Here is the problem this site poses. The target is a saposin B-type domain-containing protein from Cuerna arida, and the binder is a nanobody. The surface in question is mostly helical, and its chemistry is mixed: greasy and aromatic side chains sit right beside acids, with a few bases close by. A binder has to cover the grease without stranding a polar group or setting like charge against like. Keep in mind that a structure prediction model produces every structure and every binding outcome in this talk; nothing here is measured at the bench.

Target: MASWTFFVGILLIVSAQRWAEADNLVNLSQEILKKLKTLDAEIANGLGDEKCKSGVKTHADWLKKEVDVCLKAKRAEIRSACEQELAKYPAMIDNFVDTLQRGCRGY
Starting binder: EVQLVESGGGLVRAGGSLRLSCAASLRLDDSISHYIGWFRQDPGKEREFVAAINNYFGTTSYPDSVKGRFTISKDNARNAVYLQMNNLKPEDTAVYYCAVAKYIAKLLENVDYWGQGTQVTVSS

A model of the two together, with the target as the first chain:
Amino acid sequence: MASWTFFVGILLIVSAQRWAEADNLVNLSQEILKKLKTLDAEIANGLGDEKCKSGVKTHADWLKKEVDVCLKAKRAEIRSACEQELAKYPAMIDNFVDTLQRGCRGY
Amino acid sequence: EVQLVESGGGLVRAGGSLRLSCAASLRLDDSISHYIGWFRQDPGKEREFVAAINNYFGTTSYPDSVKGRFTISKDNARNAVYLQMNNLKPEDTAVYYCAVAKYIAKLLENVDYWGQGTQVTVSS
Repeated sequence: MASWTFFVGILLIVSAQRWAEADNLVNLSQEILKKLKTLDAEIANGLGDEKCKSGVKTHADWLKKEVDVCLKAKRAEIRSACEQELAKYPAMIDNFVDTLQRGCRGY
Repeated sequence: EVQLVESGGGLVRAGGSLRLSCAASLRLDDSISHYIGWFRQDPGKEREFVAAINNYFGTTSYPDSVKGRFTISKDNARNAVYLQMNNLKPEDTAVYYCAVAKYIAKLLENVDYWGQGTQVTVSS
């Protein structure tokens, strides 16, 4: 019982890992969209320099559309390029959130 | 309508270097993110992606065929994008085109603006 159950458990874990890796663009996009929801909430907080908030909103909206266009792409070459570019976005969104939380000082 | 003009092409021996320039007829709006890219094409073949830079974030992308040899950069003061091509090989011979697109997937599929092209010839 234990050895058969152990081997089945290992195979299921390996298969789940391969699914997650095959869905990298989707997983990455979900992380980005979640961070963008946080960013939208910071923008909507309402207490800051209008020029800064408007600028950050413009780029947040652009990032949302970039994700949408990438998820709709069918060709593997394009999806690979999307993965490479989108991998850079979580840190960029975090920087925008930090900027807003500091009242746009240095923006 | 934006017009893109490439320059800096020419004849060079294998192992040599060239710097291509792409200038826009109008200053592109740096307050909105977009991509400027380079493509190349042999006669009768599809255009091949070579390099891209995001105008706002400054991120860059390259295919494996040129990674480490080619560098894309932007000069905001001159409203220009450059492609530095080092360690050139005969297979780099092509017409090189500058392109602009709003999103990375669009740059590879549905470019907003194309340049006229500049010839690069690498002799063995």

Numbering simply runs along each chain as shown, so it is not a standard antibody scheme. In the starting model, the binder's CDR2 residue Phe57 covers a greasy patch made of the target's His59, Trp62, Leu63, Met92 and Phe96. The binder's Thr59 and Ser61 hydrogen-bond to the target's Glu85. CDR3 runs alongside, with Tyr103 over the target's Trp62, Lys65, Glu66 and Val69, and Leu108 against its Ile78. This starting design is our first baseline.

## Step 1: p.Tyr35Phe

The edit p.Tyr35Phe, in CDR1, is predicted to be stabilizing for binding, and it becomes the baseline. Tyr35 lies against the target's Trp62 and Glu85 and hydrogen-bonds to Glu66, Glu85 and Tyr89. Phe35 gives up all three hydrogen bonds but keeps its ring on Trp62, Glu66 and Glu85. Elsewhere, the binder's Tyr56 picks up a hydrogen bond to the target's His59. A likely reading is that the ring matters more here than the hydroxyl, which may be costly to bury.

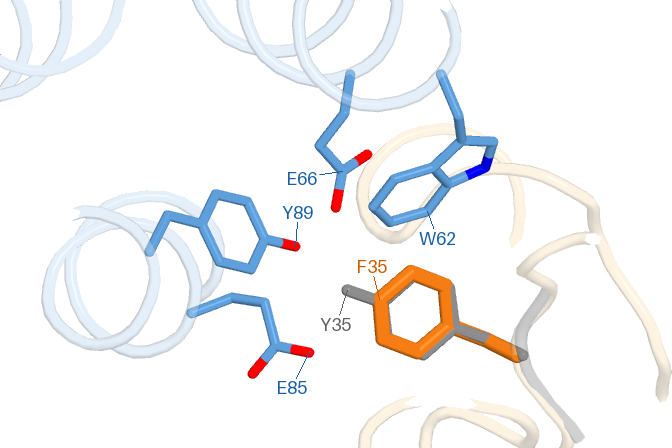
p.Tyr35Phe, with the old side chain in gray, the new one in orange, and the target's Trp62, Glu66, Glu85 and Tyr89 in blue. In every panel, a dashed line is a polar contact in that particular model; only those that persist from model to model count as bonds in the text.

## Step 2: p.Ser31Leu, p.Tyr103Trp and p.Ile104Tyr

Carrying these three edits, one in CDR1 and two in CDR3, the binder is predicted to interact with the target far more weakly than the baseline does, so the baseline stays. In the baseline, Ser31 only grazes the target's His59. Tyr103 covers Trp62, Lys65, Glu66 and Val69, while Ile104 bonds to Glu66 through its backbone and rests on Cys82 and Glu85. With the edits, the model finds no placement it trusts, so there are no new contacts to read. Added bulk at neighboring CDR3 positions may be part of the trouble, but the three edits can't be separated.

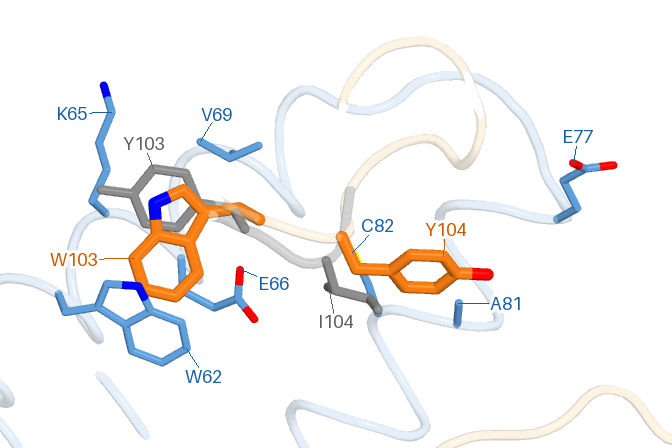
p.Tyr103Trp and p.Ile104Tyr laid onto the earlier design's pose, near the target's Trp62, Lys65, Glu66, Val69, Glu77, Ala81 and Cys82.

## Step 3: p.Ser33Phe

For p.Ser33Phe, in CDR1, predicted affinity shows a large decline from the baseline, which stays in place. Ser33 touches the target's Trp62 and also bonds to it through its backbone. Phe33 still lies on Trp62 and reaches Thr58, but the backbone bond is gone. Around it, the binder's Asn54 gains a hydrogen bond to the target's Glu85 while Ser61 loses one, and Lys102 comes away from Trp62. The bulky ring probably fits only by disturbing its neighbors.

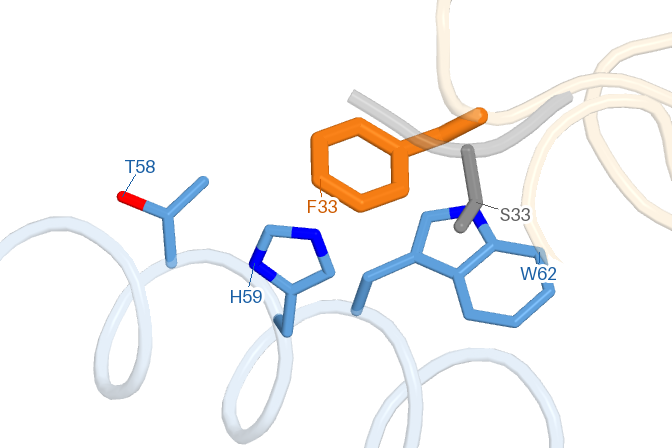
p.Ser33Phe beside the target's Thr58, His59 and Trp62.

## Step 4: p.Tyr103Thr

The edit p.Tyr103Thr, in CDR3, is predicted to be strongly destabilizing for binding, and the baseline is unchanged. Tyr103 spreads across the target's Trp62, Lys65, Glu66 and Val69; Thr103 keeps only Glu66. Other binder contacts go too: Ser61 to Glu85, Lys102 to Trp62, and Lys106 to Val69. So the damage extends well beyond the edited residue, and the contacts alone don't say which loss matters most.

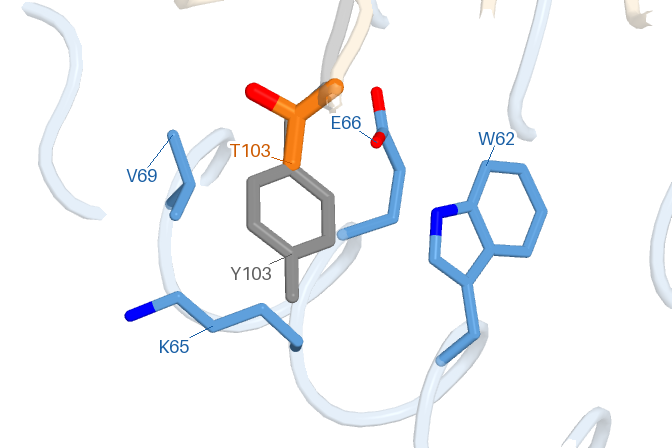
p.Tyr103Thr near the target's Trp62, Lys65, Glu66 and Val69.

## Step 5: p.Ser31Gln

Carrying p.Ser31Gln, in CDR1, the binder is predicted to form an interaction that about matches the baseline's, and the baseline stays. Ser31 sits at the fringe, just brushing the target's His59, and the longer Gln31 does no more than that. Swapping one uncharged polar side chain for another at the edge probably changes little.

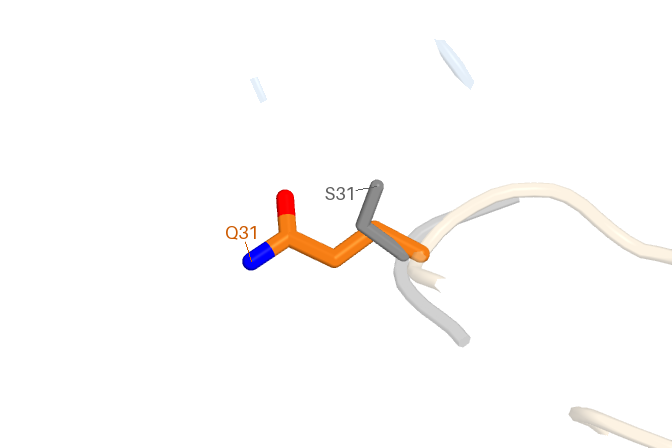
p.Ser31Gln, with no target residue close enough to be drawn.

## Step 6: p.Phe35Ala, p.Asn54Lys and p.Leu108Asp

With these three edits, one in each CDR, predicted affinity shows a large decline from the baseline, which is kept. Before the edits, Phe35 lies on the target's Trp62, Glu66 and Glu85, Asn54 makes slight contact with Trp62 and Glu85, and Leu108 rests on Ile78. Afterwards the model can't settle on a reliable pose. Two of the edits strip out greasy surface, and one of those puts a charge where Leu108 met Ile78. That is a plausible cause, though no single edit can be blamed.

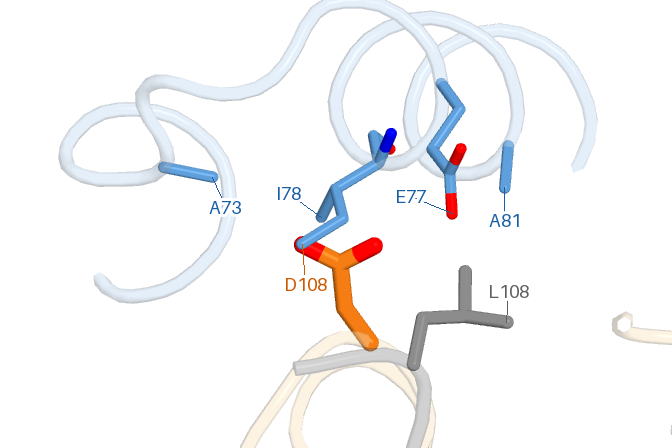
p.Leu108Asp laid onto the earlier design's pose, near the target's Ala73, Glu77, Ile78 and Ala81.

## Step 7: p.Asp30Ser, p.Tyr103Ser and p.Leu108Phe

Together, these edits, one in CDR1 and two in CDR3, are predicted to be stabilizing for binding, and all three enter the baseline. Phe108 reaches the target's Glu77, Ile78 and Ala81, where Leu108 had only Ile78. Ser30 now just meets Trp62, which Asp30 did not. Ser103 keeps only a light touch on Glu66 and Val69.

There are costs: Ser33 loses its backbone bond to Trp62, Phe35 leaves Trp62, and Phe57 leaves Phe96, although Tyr56 gains Trp62 and Phe57 gains Leu63. The larger greasy side chain at 108 is a reasonable candidate for the gain, but the edits arrive as a set. Notice too that a small residue at 103 is acceptable in this company, whereas Thr103 alone was not.

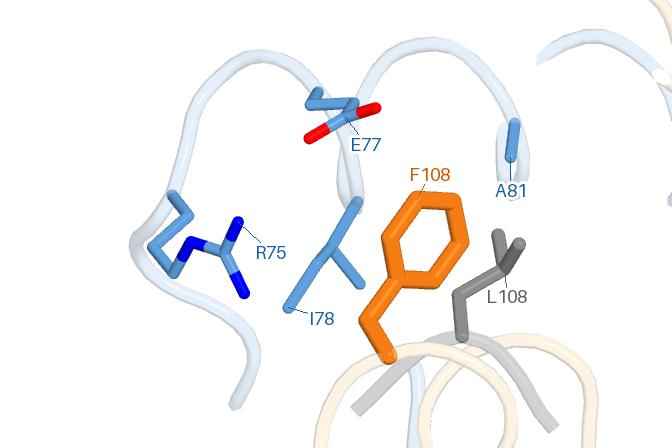
p.Leu108Phe near the target's Arg75, Glu77, Ile78 and Ala81.

## Step 8: p.Ser33Leu

Carrying p.Ser33Leu, in CDR1, the binder is predicted to interact with the target more strongly than the baseline does, so Leu33 is carried forward. Both Ser33 and Leu33 lie against the target's Trp62. The other change is in CDR2, where Phe57 regains contact with Phe96. Leucine probably offers Trp62 a greasier partner than serine, without the bulk of an aromatic ring.

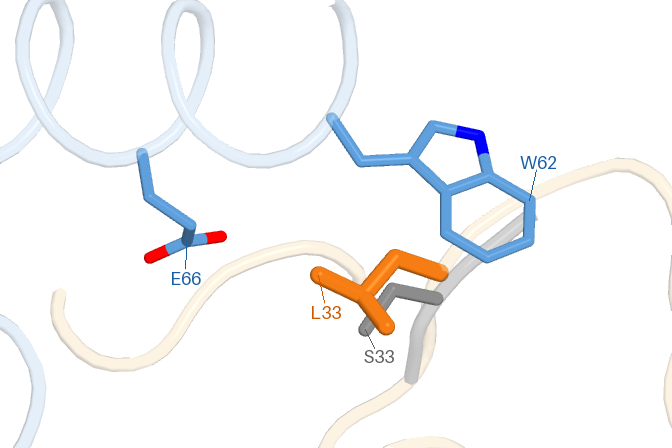
p.Ser33Leu near the target's Trp62 and Glu66.

## Step 9: p.Leu33Phe

For p.Leu33Phe, at the same CDR1 position, predicted affinity shows a large decline from the baseline, which keeps its leucine. Leu33 lies on the target's Trp62, but Phe33 has no lasting contact with the target at all. The neighboring His34 moves onto Trp62 instead, and Phe57 loses Phe96 again. As with Phe33 earlier, the ring is probably too bulky for this spot.

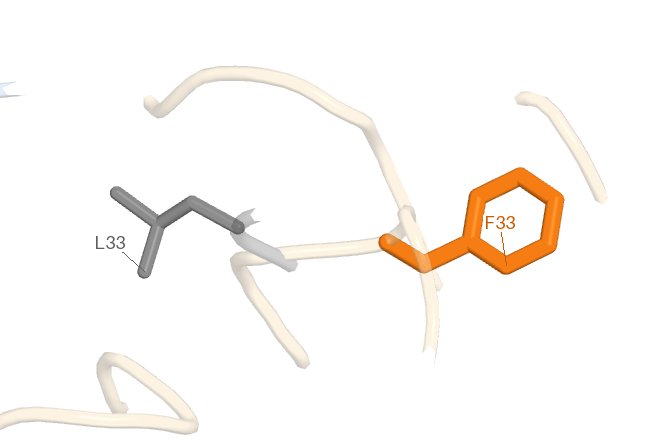
p.Leu33Phe, with the old binder laid onto the new pose and no target residue close enough to be drawn.

## Step 10: p.Leu33Phe, p.Tyr56Val and p.Phe57Tyr

This combination, one edit in CDR1 and two in CDR2, is predicted to be destabilizing for binding, and the baseline stays. Phe33 again fails to hold the target, and His34 again covers Trp62. Val56 keeps Trp62 but loses both the hydrogen bond and the packing that Tyr56 gives His59. Tyr57 hydrogen-bonds to His59 and stays on Leu63 and Met92, but leaves Trp62 and Phe96.

There are gains as well: Asn54 now rests on Glu85, and Ser61 bonds to the backbone of the target's Ala81. The predicted drop is smaller than for p.Leu33Phe alone, and the contacts don't establish why.

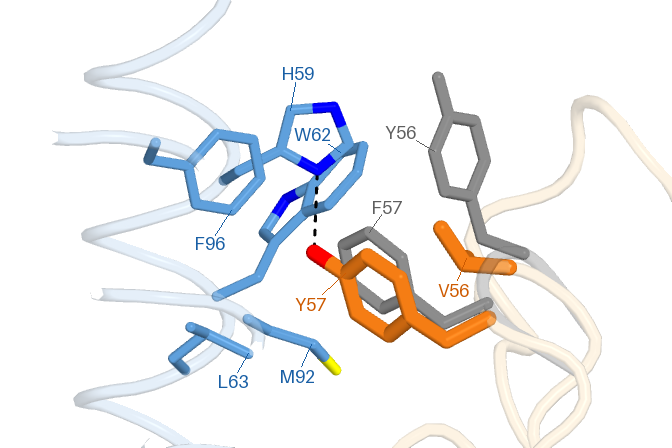
p.Tyr56Val and p.Phe57Tyr near the target's His59, Trp62, Leu63, Met92 and Phe96.

## Step 11: p.Asn54Asp, p.Ile104Leu and p.Ala105Pro

Carrying these edits, one in CDR2 and two in CDR3, the binder is predicted to interact with the target far more weakly than the baseline does, and none is kept. In the baseline, Asn54 hydrogen-bonds to the target's Glu85. Ile104 bonds to Glu66 through its backbone and lies on Ala81 and Cys82, while Ala105 skims Val69, Ile78 and Cys82. The edited binder has no pose the model stands behind. Asp54 would set an acid near Glu85, a likely source of repulsion, but the share of each edit is unknown.

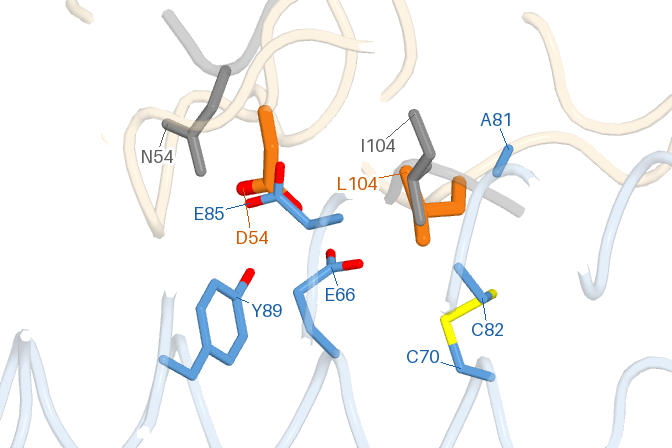
p.Asn54Asp and p.Ile104Leu laid onto the earlier design's pose, near the target's Glu66, Cys70, Ala81, Cys82, Glu85 and Tyr89.

## Step 12: p.Phe108Trp

For p.Phe108Trp, in CDR3, predicted affinity shows a large decline from the baseline, so Phe108 remains. Phe108 sits on the target's Glu77, Ile78 and Ala81. With Trp108 the whole binder settles differently, and the new side chain ends up against His59 instead. Phe57 loses Phe96, and Glu109 loses Ile78. The larger ring system probably can't be housed where phenylalanine fits.

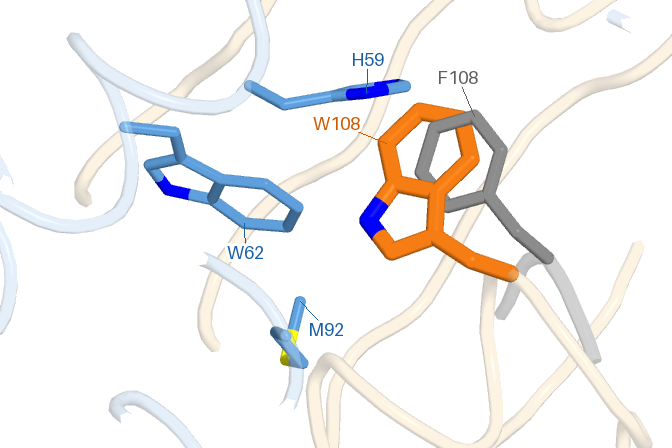
p.Phe108Trp, with the old binder laid onto the new pose, near the target's His59, Trp62 and Met92.

## Step 13: p.Ser31Leu, p.Asn54His and p.Glu109Phe

Together, these edits, one in each CDR, are predicted to be strongly destabilizing for binding, and the baseline holds. It has Ser31 just meeting the target's Trp62, Asn54 hydrogen-bonded to Glu85, and Glu109 resting on Ile78. Once edited, the binder has no dependable predicted placement. With no new contacts to compare, the cause stays open.

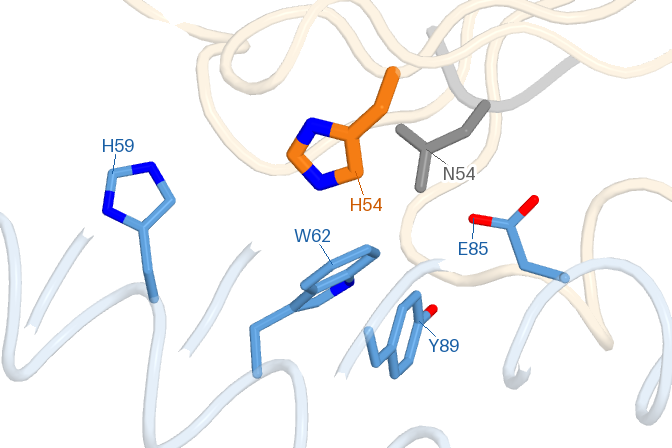
p.Asn54His near the target's His59, Trp62, Glu85 and Tyr89.

## Step 14: p.Phe57Tyr

Carrying p.Phe57Tyr alone, in CDR2, the binder is predicted to form an interaction that roughly matches the baseline's, and the baseline is unchanged. Tyr57 keeps the target's His59, Trp62, Leu63 and Met92 but lets go of Phe96. It gains a hydrogen bond to His59, just as Tyr56 loses its own. These gains and losses probably about cancel, since the aromatic ring is preserved.

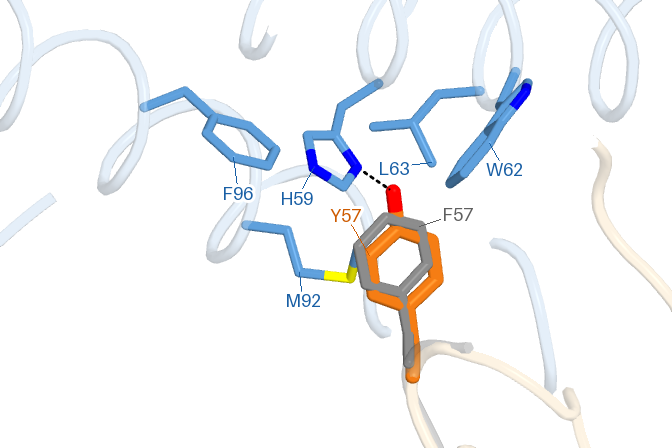
p.Phe57Tyr near the target's His59, Trp62, Leu63, Met92 and Phe96.

## Step 15: p.Thr59Lys

For p.Thr59Lys, in CDR2, predicted affinity shows a large decline from the baseline, which keeps its threonine. Thr59 hydrogen-bonds to the target's Glu85 and lies against Lys88. With Lys59, the model offers no pose worth trusting. Glu85 might welcome a positive charge, but Lys88 is right there too, and repulsion between the two lysines is a likely problem.

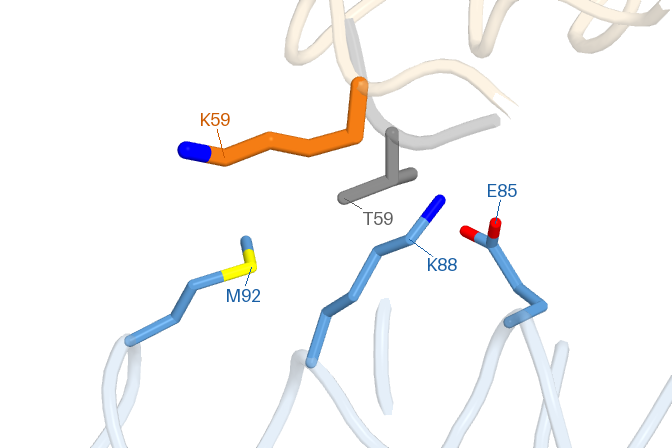
p.Thr59Lys near the target's Glu85, Lys88 and Met92.

## Step 16: p.Phe57Ile

The edit p.Phe57Ile, in CDR2, is predicted to be strongly destabilizing for binding, so Phe57 stays in the baseline. Phe57 spans the target's His59, Trp62, Leu63, Met92 and Phe96. Ile57 keeps only Met92 from that group and adds Tyr89. Isoleucine is greasy too, so what is missing is probably the broad aromatic ring.

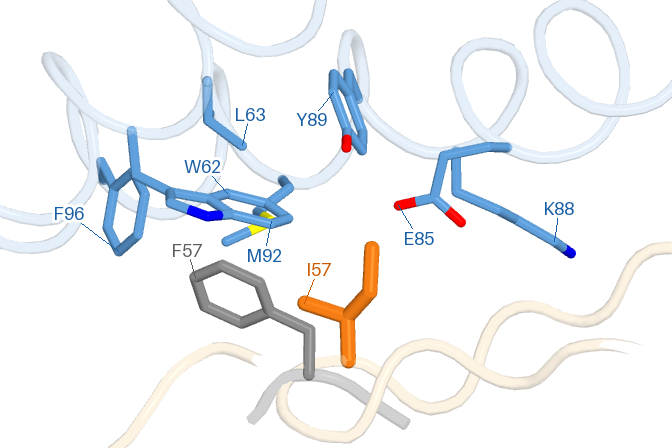
p.Phe57Ile near the target's Trp62, Leu63, Glu85, Lys88, Tyr89, Met92 and Phe96.

## What this target wants

The best design overall is the baseline set at step 8. It carries p.Asp30Ser, p.Ser33Leu, p.Tyr35Phe, p.Tyr103Ser and p.Leu108Phe, and its predicted binding is far better than the starting design's.

Final binder: EVQLVESGGGLVRAGGSLRLSCAASLRLDSSILHFIGWFRQDPGKEREFVAAINNYFGTTSYPDSVKGRFTISKDNARNAVYLQMNNLKPEDTAVYYCAVAKSIAKLFENVDYWGQGTQVTVSS

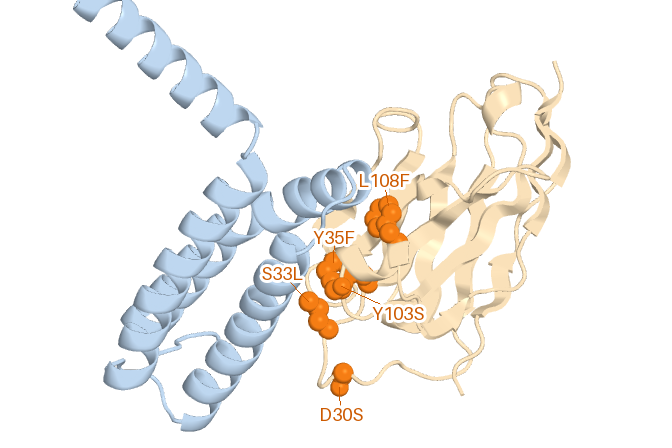
The whole final complex, with the target in pale blue, the binder in pale orange, and the side chains that differ from the start as orange spheres.

The predictions favor an aromatic residue at binder position 57, over the target's His59, Trp62, Leu63 and Met92. Phenylalanine and tyrosine score alike there, and isoleucine does not substitute. Position 33 favors leucine against Trp62, and phenylalanine should be avoided. Position 35 favors phenylalanine over tyrosine beside Glu66 and Glu85.

At 108, phenylalanine suits the patch around Ile78, though its gain came in company; tryptophan appears too large. Near Glu85 and Lys88, the predictions favor small, uncharged polar side chains: threonine at 59, where lysine fails, and probably asparagine at 54, whose replacements were tried only in failing groups.

Other positions carry more doubt. Tyr56 and Ile104 hold useful contacts, but their replacements were never tested alone. Position 31 tolerates glutamine, while leucine appears only in failing groups. Position 103 is unresolved: serine belongs to the best design, yet threonine alone did badly in an earlier baseline. Overall, the predictions favor greasy side chains of the right size over the greasy patches, and neutral polar ones where the target's charges crowd together.